# Reshaping a Minibinder Against a HEAT Repeat Protein

The target is a HEAT repeat domain-containing protein from unclassified Diapherotrites, and the sequence shown may be one domain of it.

Target sequence: MPGNKIKSVRKIRGIRKASHYTNRNTAIQELIHAKKTLDNPIAPIKERLKVINLIKTTKSFAVKKRFFQSLFFLLASEKDHRLRLAAAEAVLKMRLSGSFRIVANLALKEAKKESFLKDTLAEQVIYQAKNSIDALSLIKLIKEYPKEEIKLMAAEHLLFIASPEQKEKILKIINSVNKTKFYSSQWNVLIQDMQGTINSFKVGRTSKK

Starting binder, a 74-residue minibinder: MNEEFEAMFDYLRERATVEEDREFVEEGIELAREFERKFFAKFGEESKGLYIDIMLGYLYGLIEELRARQRRRR

This is the structural model for those sequences.
Amino acid sequence: MPGNKIKSVRKIRGIRKASHYTNRNTAIQELIHAKKTLDNPIAPIKERLKVINLIKTTKSFAVKKRFFQSLFFLLASEKDHRLRLAAAEAVLKMRLSGSFRIVANLALKEAKKESFLKDTLAEQVIYQAKNSIDALSLIKLIKEYPKEEIKLMAAEHLLFIASPEQKEKILKIINSVNKTKFYSSQWNVLIQDMQGTINSFKVGRTSKK
Amino acid sequence: MNEEFEAMFDYLRERATVEEDREFVEEGIELAREFERKFFAKFGEESKGLYIDIMLGYLYGLIEELRARQRRRR
């Protein structure tokens, strides 16, 4: 009988771990290089945008910590609108602490200027909003934003993300805060559509008793 | 540097009881001090409100991550 052993083709767990460690060192070096590129005002704008696009979906706190201040620095000061918008998207998508409040406040400041960015920061806050903390920033835009179209967009999104139980309370807030500024046919349609949704929920719950 | 921020640095240092946490905290504080210098060099004192907002978000993020690391070790 042959004395040959059948060799396992399975990867050994230790080998996989060593490979992971090697990739981690490469990733760290890539992050260091990426930060130097992002912080370099004379780097090609396309390369700076690539950095923001690379990091904006991260779950890693190490990445968030390393880029937090660079992104807010760009958002606050960058003259190139593409970099400012990308930074705003990134801080919101990364869920950086305080990001929704900060970007909403900057959107209100931009709305007072004749600037290219005036509505686009507000739109980023609206599109990215998901939860009750984000909802506070939407309510601030509904209350304080000068342009009715943006207020309507914020109100529609707030009602979209709200639970059925919350929708009636939110509708009352919207009506009370902006009543004189929102008297338009578009607001009446929104109110009627939402009232219909609330009524359907109440009938469904009563039926499921 | 803002007295509230210095107190938050002290809190972070007191909570960092193992070397890995001390390294994390000291790097985080160094980045905060570098950011303060760069921010005011670029924007000046009139932007203090924005600086405070950004720094509070950053420092609360550090505190939350330190607490999360310590929970994971239990």

Every structure and every outcome below is a structure prediction model's opinion of the interface, not a laboratory measurement.

## Round 1: A32L

The first substitution, A32L on the binder's helix 2, is predicted to bind worse than the parent, meaning the best design so far, which here is the starting binder. In the parent, A32 makes only a slight contact with the target's Q69. With leucine, the model no longer settles on a placement for the binder, so there are no new contacts to read. Leucine is much bulkier than alanine, and a likely reason is that this close-set position has little space for it. A32 stays.

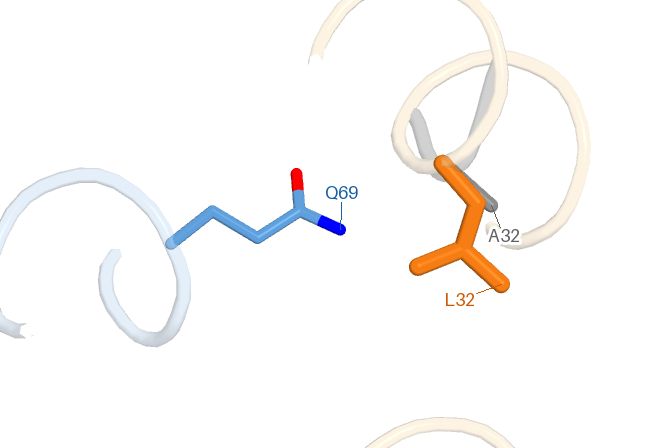
A32L near target residue Q69, with the old side chain in gray, the new one in orange and the target in blue, the variant being laid onto the earlier design's pose. In every panel, a dashed line is a polar contact in that particular model; the text goes by what most predictions agree on, which may be fewer bonds.

## Round 2: L31F and E65Q

L31F and E65Q, made together, come out behind the parent in the prediction. L31, on helix 2, rests against the target's K65. E65, on helix 3, lies against the target's F61, presumably through the carbon portion of its side chain. The model finds no dependable pose for the double variant. Phenylalanine is larger and stiffer than leucine, while glutamine keeps glutamate's approximate size but loses its charge. Either change could be at fault, and the pair cannot say which. Both original residues remain.

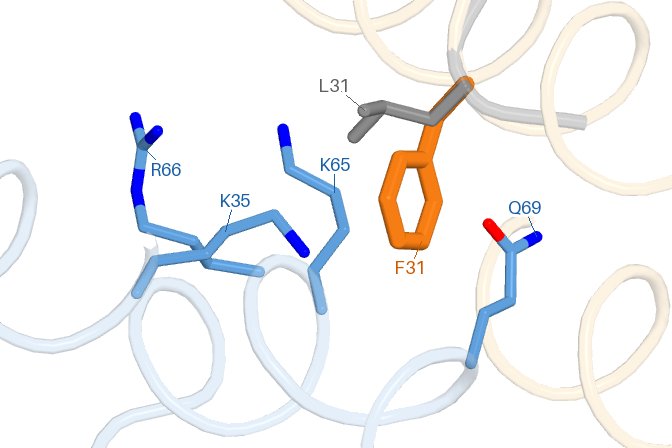
L31F beside target residues K35, K65, R66 and Q69, with the variant laid onto the earlier design's pose.

## Round 3: F43W

F43W weakens the modelled interaction. F43 sits on helix 2, where its ring meets the target's F73 and A76 and the loop residue S77. Tryptophan is also aromatic and greasy, so the character of the side chain is largely kept; what changes most is its size. The model cannot place this variant with confidence, and the extra bulk may be more than the site accommodates. The parent keeps F43.

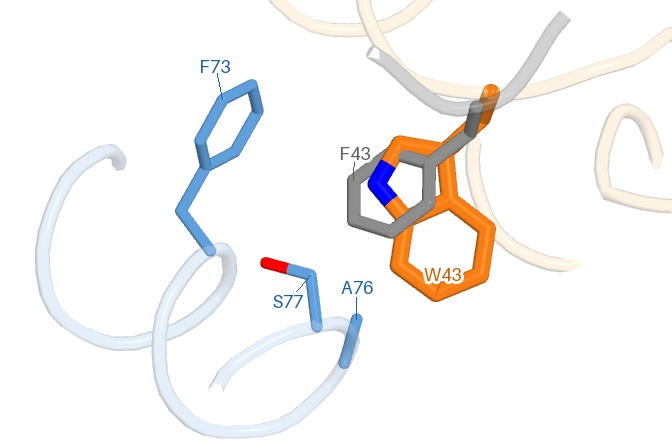
F43W beside target residues F73, A76 and S77.

## Round 4: L50Q

On helix 3, L50Q is predicted to bind worse than the parent. L50 only grazes the target, but the residues it reaches, A76, I102 and L106, are all nonpolar. Glutamine is similar in length to leucine but ends in a polar amide, which gains little from such surroundings. That mismatch is a reasonable inference for the setback, though the variant has no trustworthy pose to confirm it. L50 is retained.

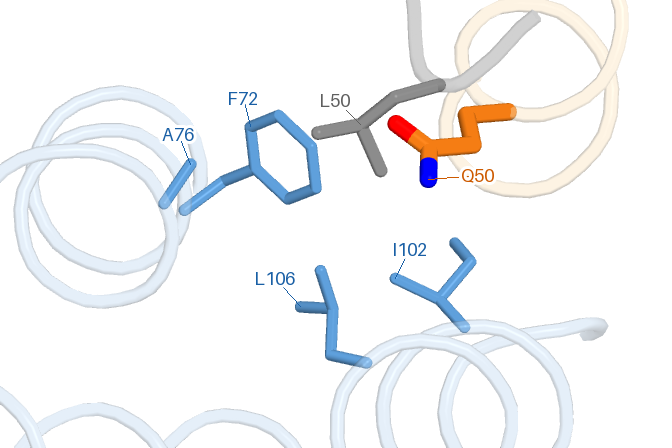
L50Q beside target residues F72, A76, I102 and L106.

## Round 5: K42L and E65I

Swapping two charged residues for greasy ones, K42L on helix 2 and E65I on helix 3, leaves the design behind the parent in the prediction. K42 lies along the target's F73, and E65 along F61. Since both neighbors are phenylalanines, leucine and isoleucine might look like natural partners. The model nevertheless gives no reliable placement, so the contacts do not explain the result, and the blame cannot be divided between the two. The parent is unchanged.

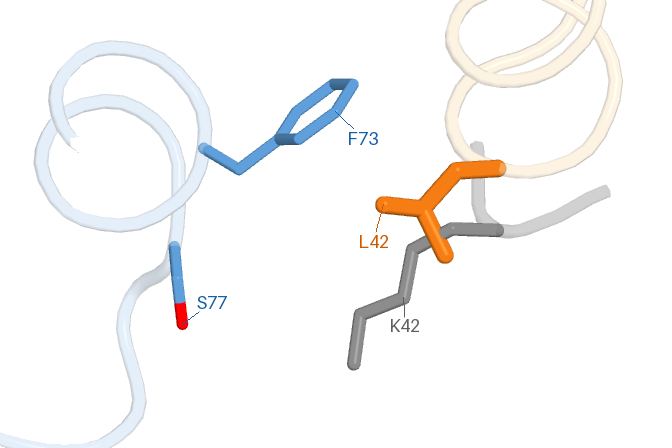
K42L beside target residues F73 and S77.

## Round 6: F35W and L62A

F35W enlarges a side chain on helix 2 while L62A trims one on helix 3, and together they make the modelled interaction weaker. F35 covers the target's Q69; L62 touches F61 and K65. Alanine is too short to offer the nonpolar surface that leucine does, which may be part of the problem, but the tryptophan could matter as much. With no clear pose for the variant, the two effects stay tangled. F35 and L62 are kept.

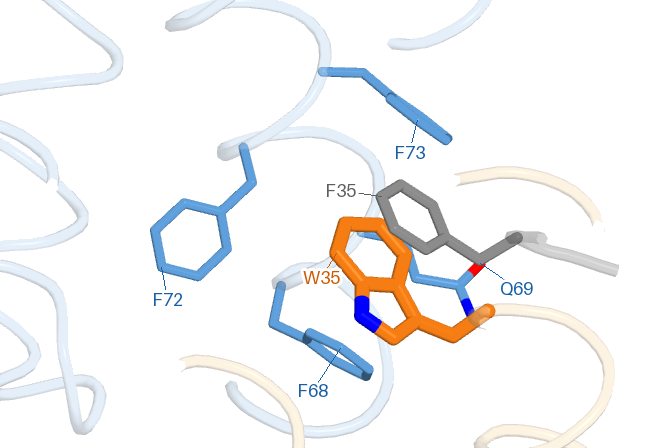
F35W beside target residues F68, Q69, F72 and F73.

## Round 7: A32Q and E65R

A32Q and E65R come as a pair, and the pair is predicted to bind worse than the parent. At position 32, a small residue beside the target's Q69 becomes a long polar one. At position 65, next to the target's F61, a negative charge becomes a positive one. The model does not commit to a pose. Glutamine, like the leucine tried earlier, is far larger than alanine, so crowding at position 32 is plausible, but the charge reversal is an equally open explanation. Neither substitution is carried forward.

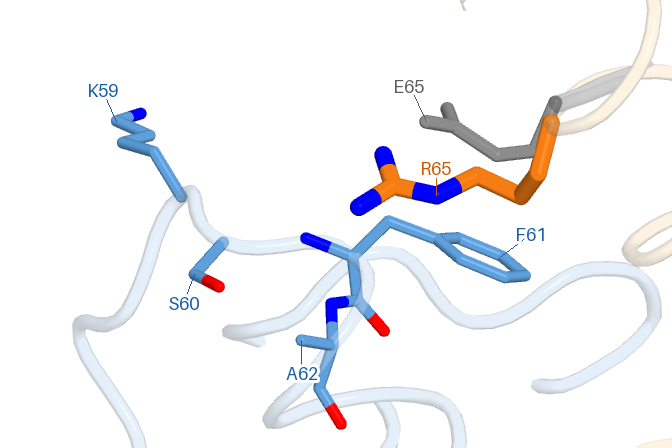
E65R beside target residues K59, S60, F61 and A62, with the variant laid onto the earlier design's pose.

## Round 8: L56R and G57A

L56R and G57A, neighbors on helix 3, come out far ahead of the parent in the prediction. Residue 56 has no steady contact with the target either as leucine or as arginine. Residue 57 changes more visibly: glycine has only a faint contact with the target's F68 and S97, whereas the backbone of A57 forms a hydrogen bond to S97.

Elsewhere, E27 now lies against K65, E34 forms a salt bridge with the target's K35, and K38 forms one with D39, while D53 loses its contact with I102. Alanine favors a helix more than glycine does, so a steadier helix 3 may contribute. The two substitutions were never separated, so the credit is shared. Both enter the new parent.

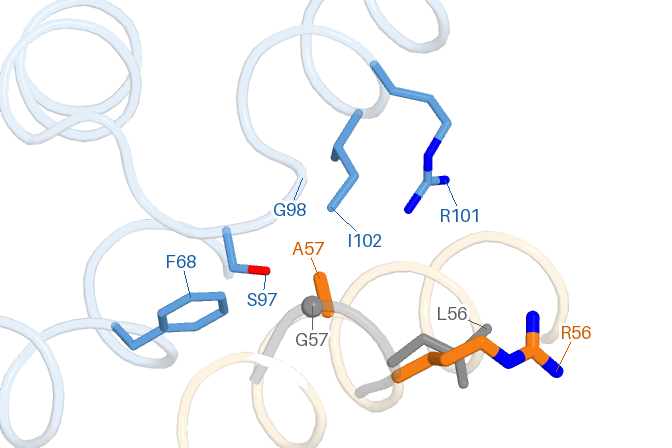
G57A and L56R beside target residues F68, S97, G98, R101 and I102.

## Round 9: A57L

A57L takes the newly placed alanine up to leucine, and the design falls far behind the parent in the prediction. The hydrogen bond between the backbone of A57 and the target's S97 can no longer be read, because the model has no confident arrangement for the variant. This is a single substitution, so the preference for alanine over leucine is clear within the prediction. The likely cause is size: a contact made by the backbone needs the helix close to the target, and a larger side chain may hold it away. A57 stays.

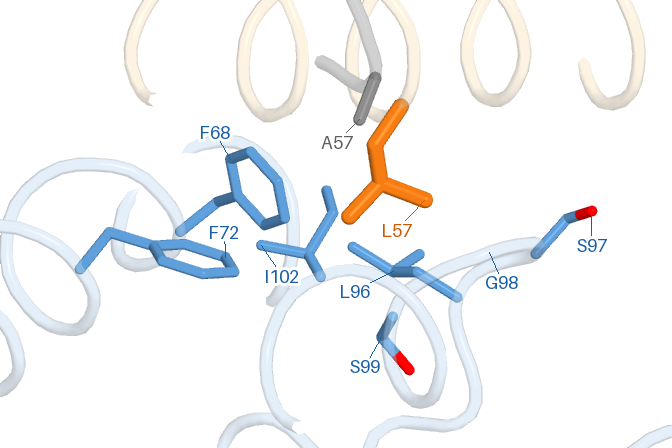
A57L beside target residues F68, F72, L96, S97, G98, S99 and I102.

## Round 10: Y58H and Y60K

With Y58H and Y60K, both on helix 3, the modelled interaction becomes far weaker. Y58 spans the target's K65, F68 and Q69; H58 keeps only F68. Position 60 touches S97 lightly before and after. The salt bridges from E34 to K35 and from K38 to D39 also disappear.

Histidine is smaller and more polar than tyrosine, which fits the reduced coverage at position 58. The contacts point there more than to position 60, but the substitutions were tested only together. Both tyrosines remain.

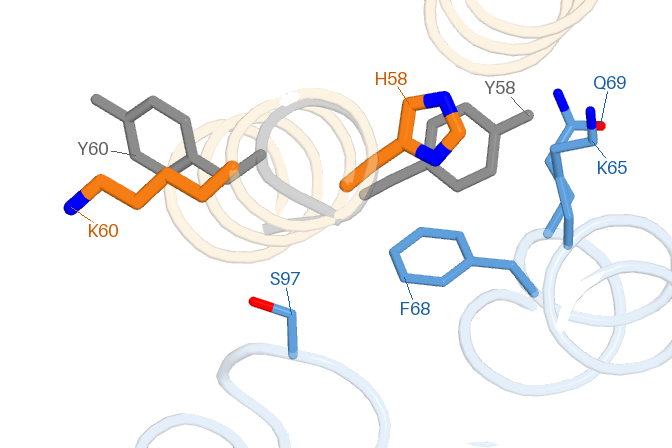
Y58H and Y60K beside target residues K65, F68, Q69 and S97.

## Round 11: A32Q and L62Y

A32Q returns, now joined by L62Y, and the result is predicted to bind far worse than the parent. A32 is the small residue near the target's Q69, and L62 is the leucine resting on F61 and K65. The variant has no settled pose, so its contacts cannot be compared. Both replacements are bigger and more polar than what they replace, and either property could be unwelcome. How much each contributes is unknown. The parent holds on to A32 and L62.

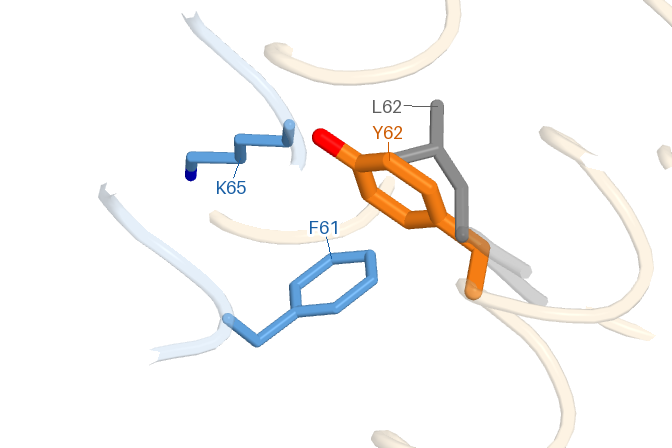
L62Y beside target residues F61 and K65.

## Round 12: F24Y and E27S

F24Y and E27S, both on helix 2, leave the prediction about level with the parent. Y24 reproduces what F24 does: it covers the target's F61 and K65, and its backbone keeps a hydrogen bond to K65. E27 gives up more, since its salt bridges with K65 and R66 are replaced by a single hydrogen bond from S27 to K65. The E34–K35 and K38–D39 salt bridges are lost as well.

Because the overall outcome hardly moves, these charge pairs may count for little in the prediction, although a small gain from one substitution could be hiding a small loss from the other. With no advantage shown, F24 and E27 stay.

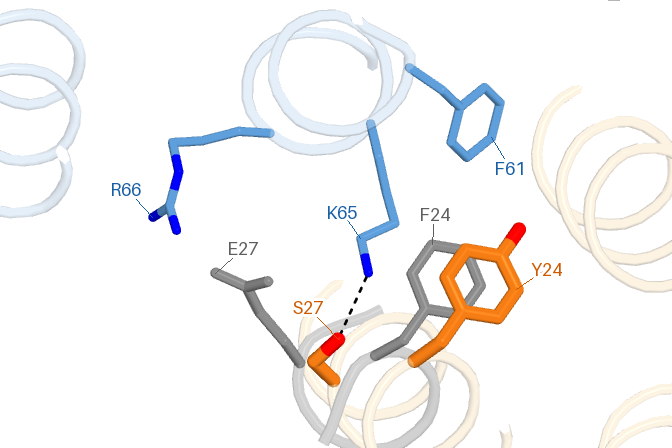
F24Y and E27S beside target residues F61, K65 and R66.

## Round 13: L31M and Y58F

L31M on helix 2 and Y58F on helix 3 together come out ahead of the parent in the prediction. M31 still rests on the target's K65, adds R66, and gains a backbone hydrogen bond to Q69. F58 keeps K65 and F68 but gives up Q69.

Around them, L50 now meets A76 and D53 regains I102, while E27 loses its salt bridge with R66 and E34 its salt bridge with K35. Methionine is long and flexible, which may help it follow the surface around K65. Which substitution matters more is not resolved. Both join the new parent.

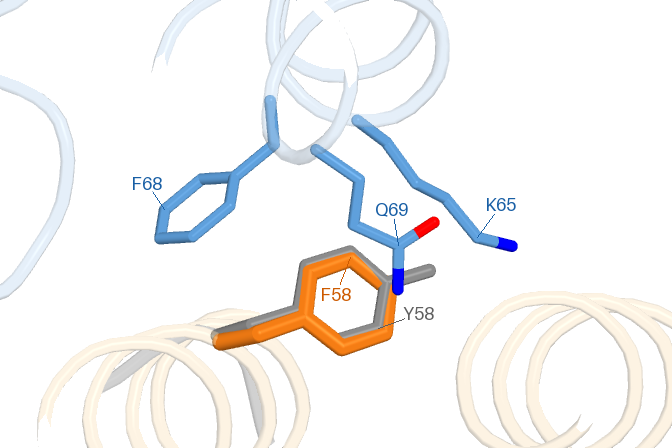
Y58F beside target residues K65, F68 and Q69.

## Round 14: K42E

K42E reverses a charge on helix 2, and the design is predicted to bind better than the parent. K42 lies against the target's F73 with its positive charge near that of K79, a loop residue. E42 keeps the contact with F73 and forms a salt bridge with K79. F58 loses its contact with K65, evidently a tolerable cost.

Replacing repulsion with attraction is the natural inference, and here a single substitution isolates it. E42 is carried forward.

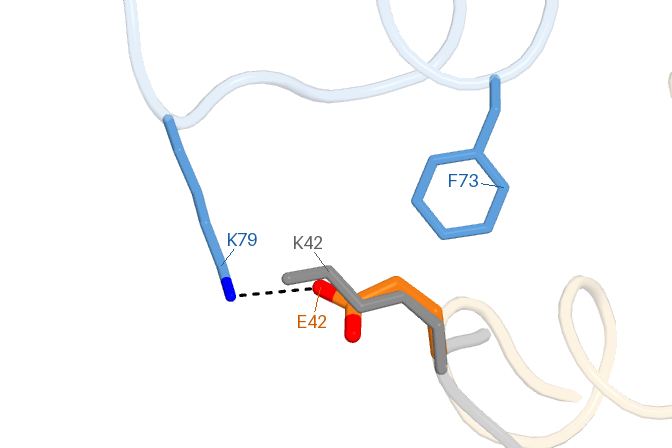
K42E beside target residues F73 and K79.

## Round 15: F58L

F58L, a lone substitution on helix 3, sets the design far behind the parent in the prediction. F58 lies across the target's F68 and Q69. L58 still reaches F68 but not Q69, and nearby L62 loses its contact with F61. Leucine is just as greasy but has no aromatic ring, so the broad, flat face of phenylalanine is probably what this site misses. F58 stays.

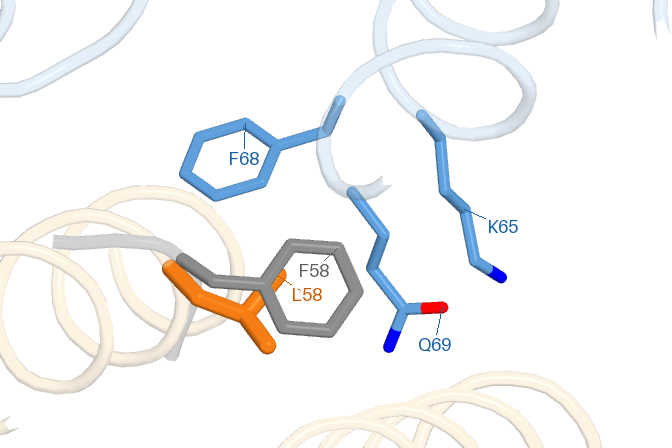
F58L beside target residues K65, F68 and Q69.

## Round 16: E27P and F35N

E27P and F35N, both on helix 2, make the modelled interaction far weaker. In the parent, E27 forms a salt bridge with the target's K65, and F35 covers Q69 and F73. The variant has no pose worth reading. Proline tends to disrupt a helix, and asparagine lacks the nonpolar ring of phenylalanine, so either could do the damage. The parent keeps both residues.

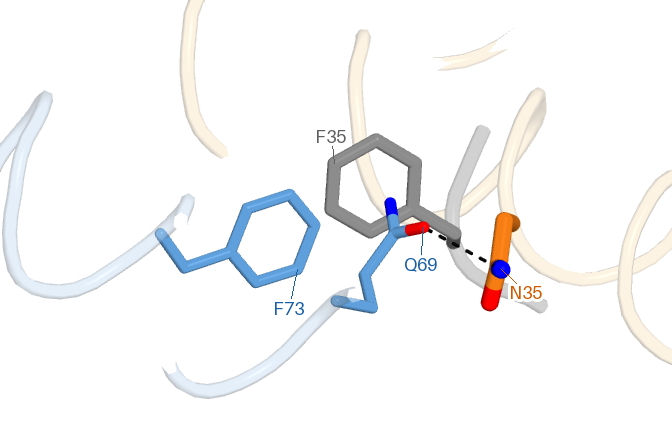
F35N beside target residues Q69 and F73.

## Round 17: F43L and F58L

F43L on helix 2 and F58L on helix 3 together are predicted to bind far worse than the parent. L43 keeps the target's F73 and S77 but loses A76; L58 keeps F68 but loses Q69. The backbone hydrogen bond from F24 to K65, the E42–K79 salt bridge and the contact between L62 and K65 vanish too.

F58L did comparable harm alone, so this round says little about F43L by itself. Both phenylalanines remain.

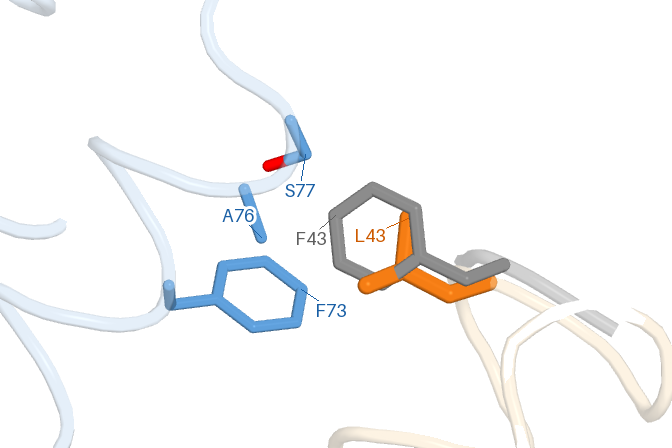
F43L beside target residues F73, A76 and S77.

## The best design

The best design is the one reached with K42E. It differs from the starting binder by L31M, K42E, L56R, G57A and Y58F, and is predicted to bind far better.

Best binder: MNEEFEAMFDYLRERATVEEDREFVEEGIEMAREFERKFFAEFGEESKGLYIDIMRAFLYGLIEELRARQRRRR

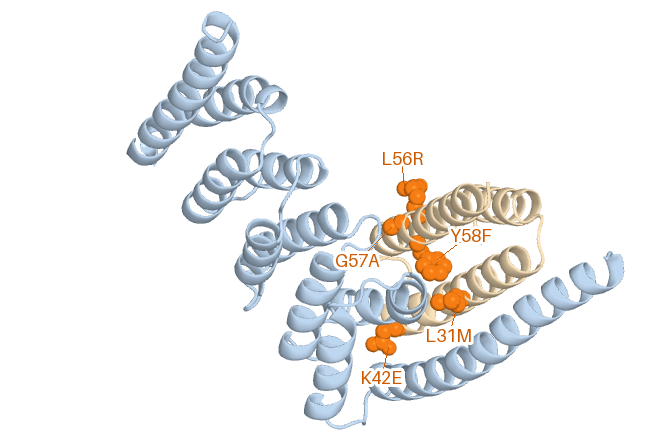
The whole final complex, with the target in pale blue, the binder in pale orange and the side chains that differ from the start as orange spheres.

## What this target wants from a binder

The predictions favor two binder helices that present nonpolar side chains to a largely helical surface, with charges placed at its edges. On helix 2, F24, F35 and F43 cover the target's F61, K65, Q69, F73 and A76. Tyrosine appears tolerable at position 24. Tryptophan is disfavored at position 43, while the evidence against changing position 35 comes only from paired substitutions. M31 suits the surface around K65, though its benefit was seen only alongside Y58F.

On helix 3, position 58 calls for a large aromatic residue against F68 and Q69: phenylalanine and tyrosine both serve, leucine clearly does not, and histidine fared badly in a pair. L50 should stay nonpolar near A76 and L106. L62 is best left as leucine against F61 and K65, with the caution that its replacements were always tested in company.

Small residues matter where the helices come close. Alanine is favored over leucine at positions 32 and 57, and the backbone at 57 can then bond to S97. Charge matters most clearly at position 42, where glutamate answers K79 and lysine does not. D53 offers a similar pairing with R101, but it was never varied. E65, beside F61, has no replacement that helped, though none was tried alone.

What the predictions advise against is added bulk at the tight alanine positions, a polar amide at position 50, positive charge facing K79, and the loss of the aromatic ring at position 58.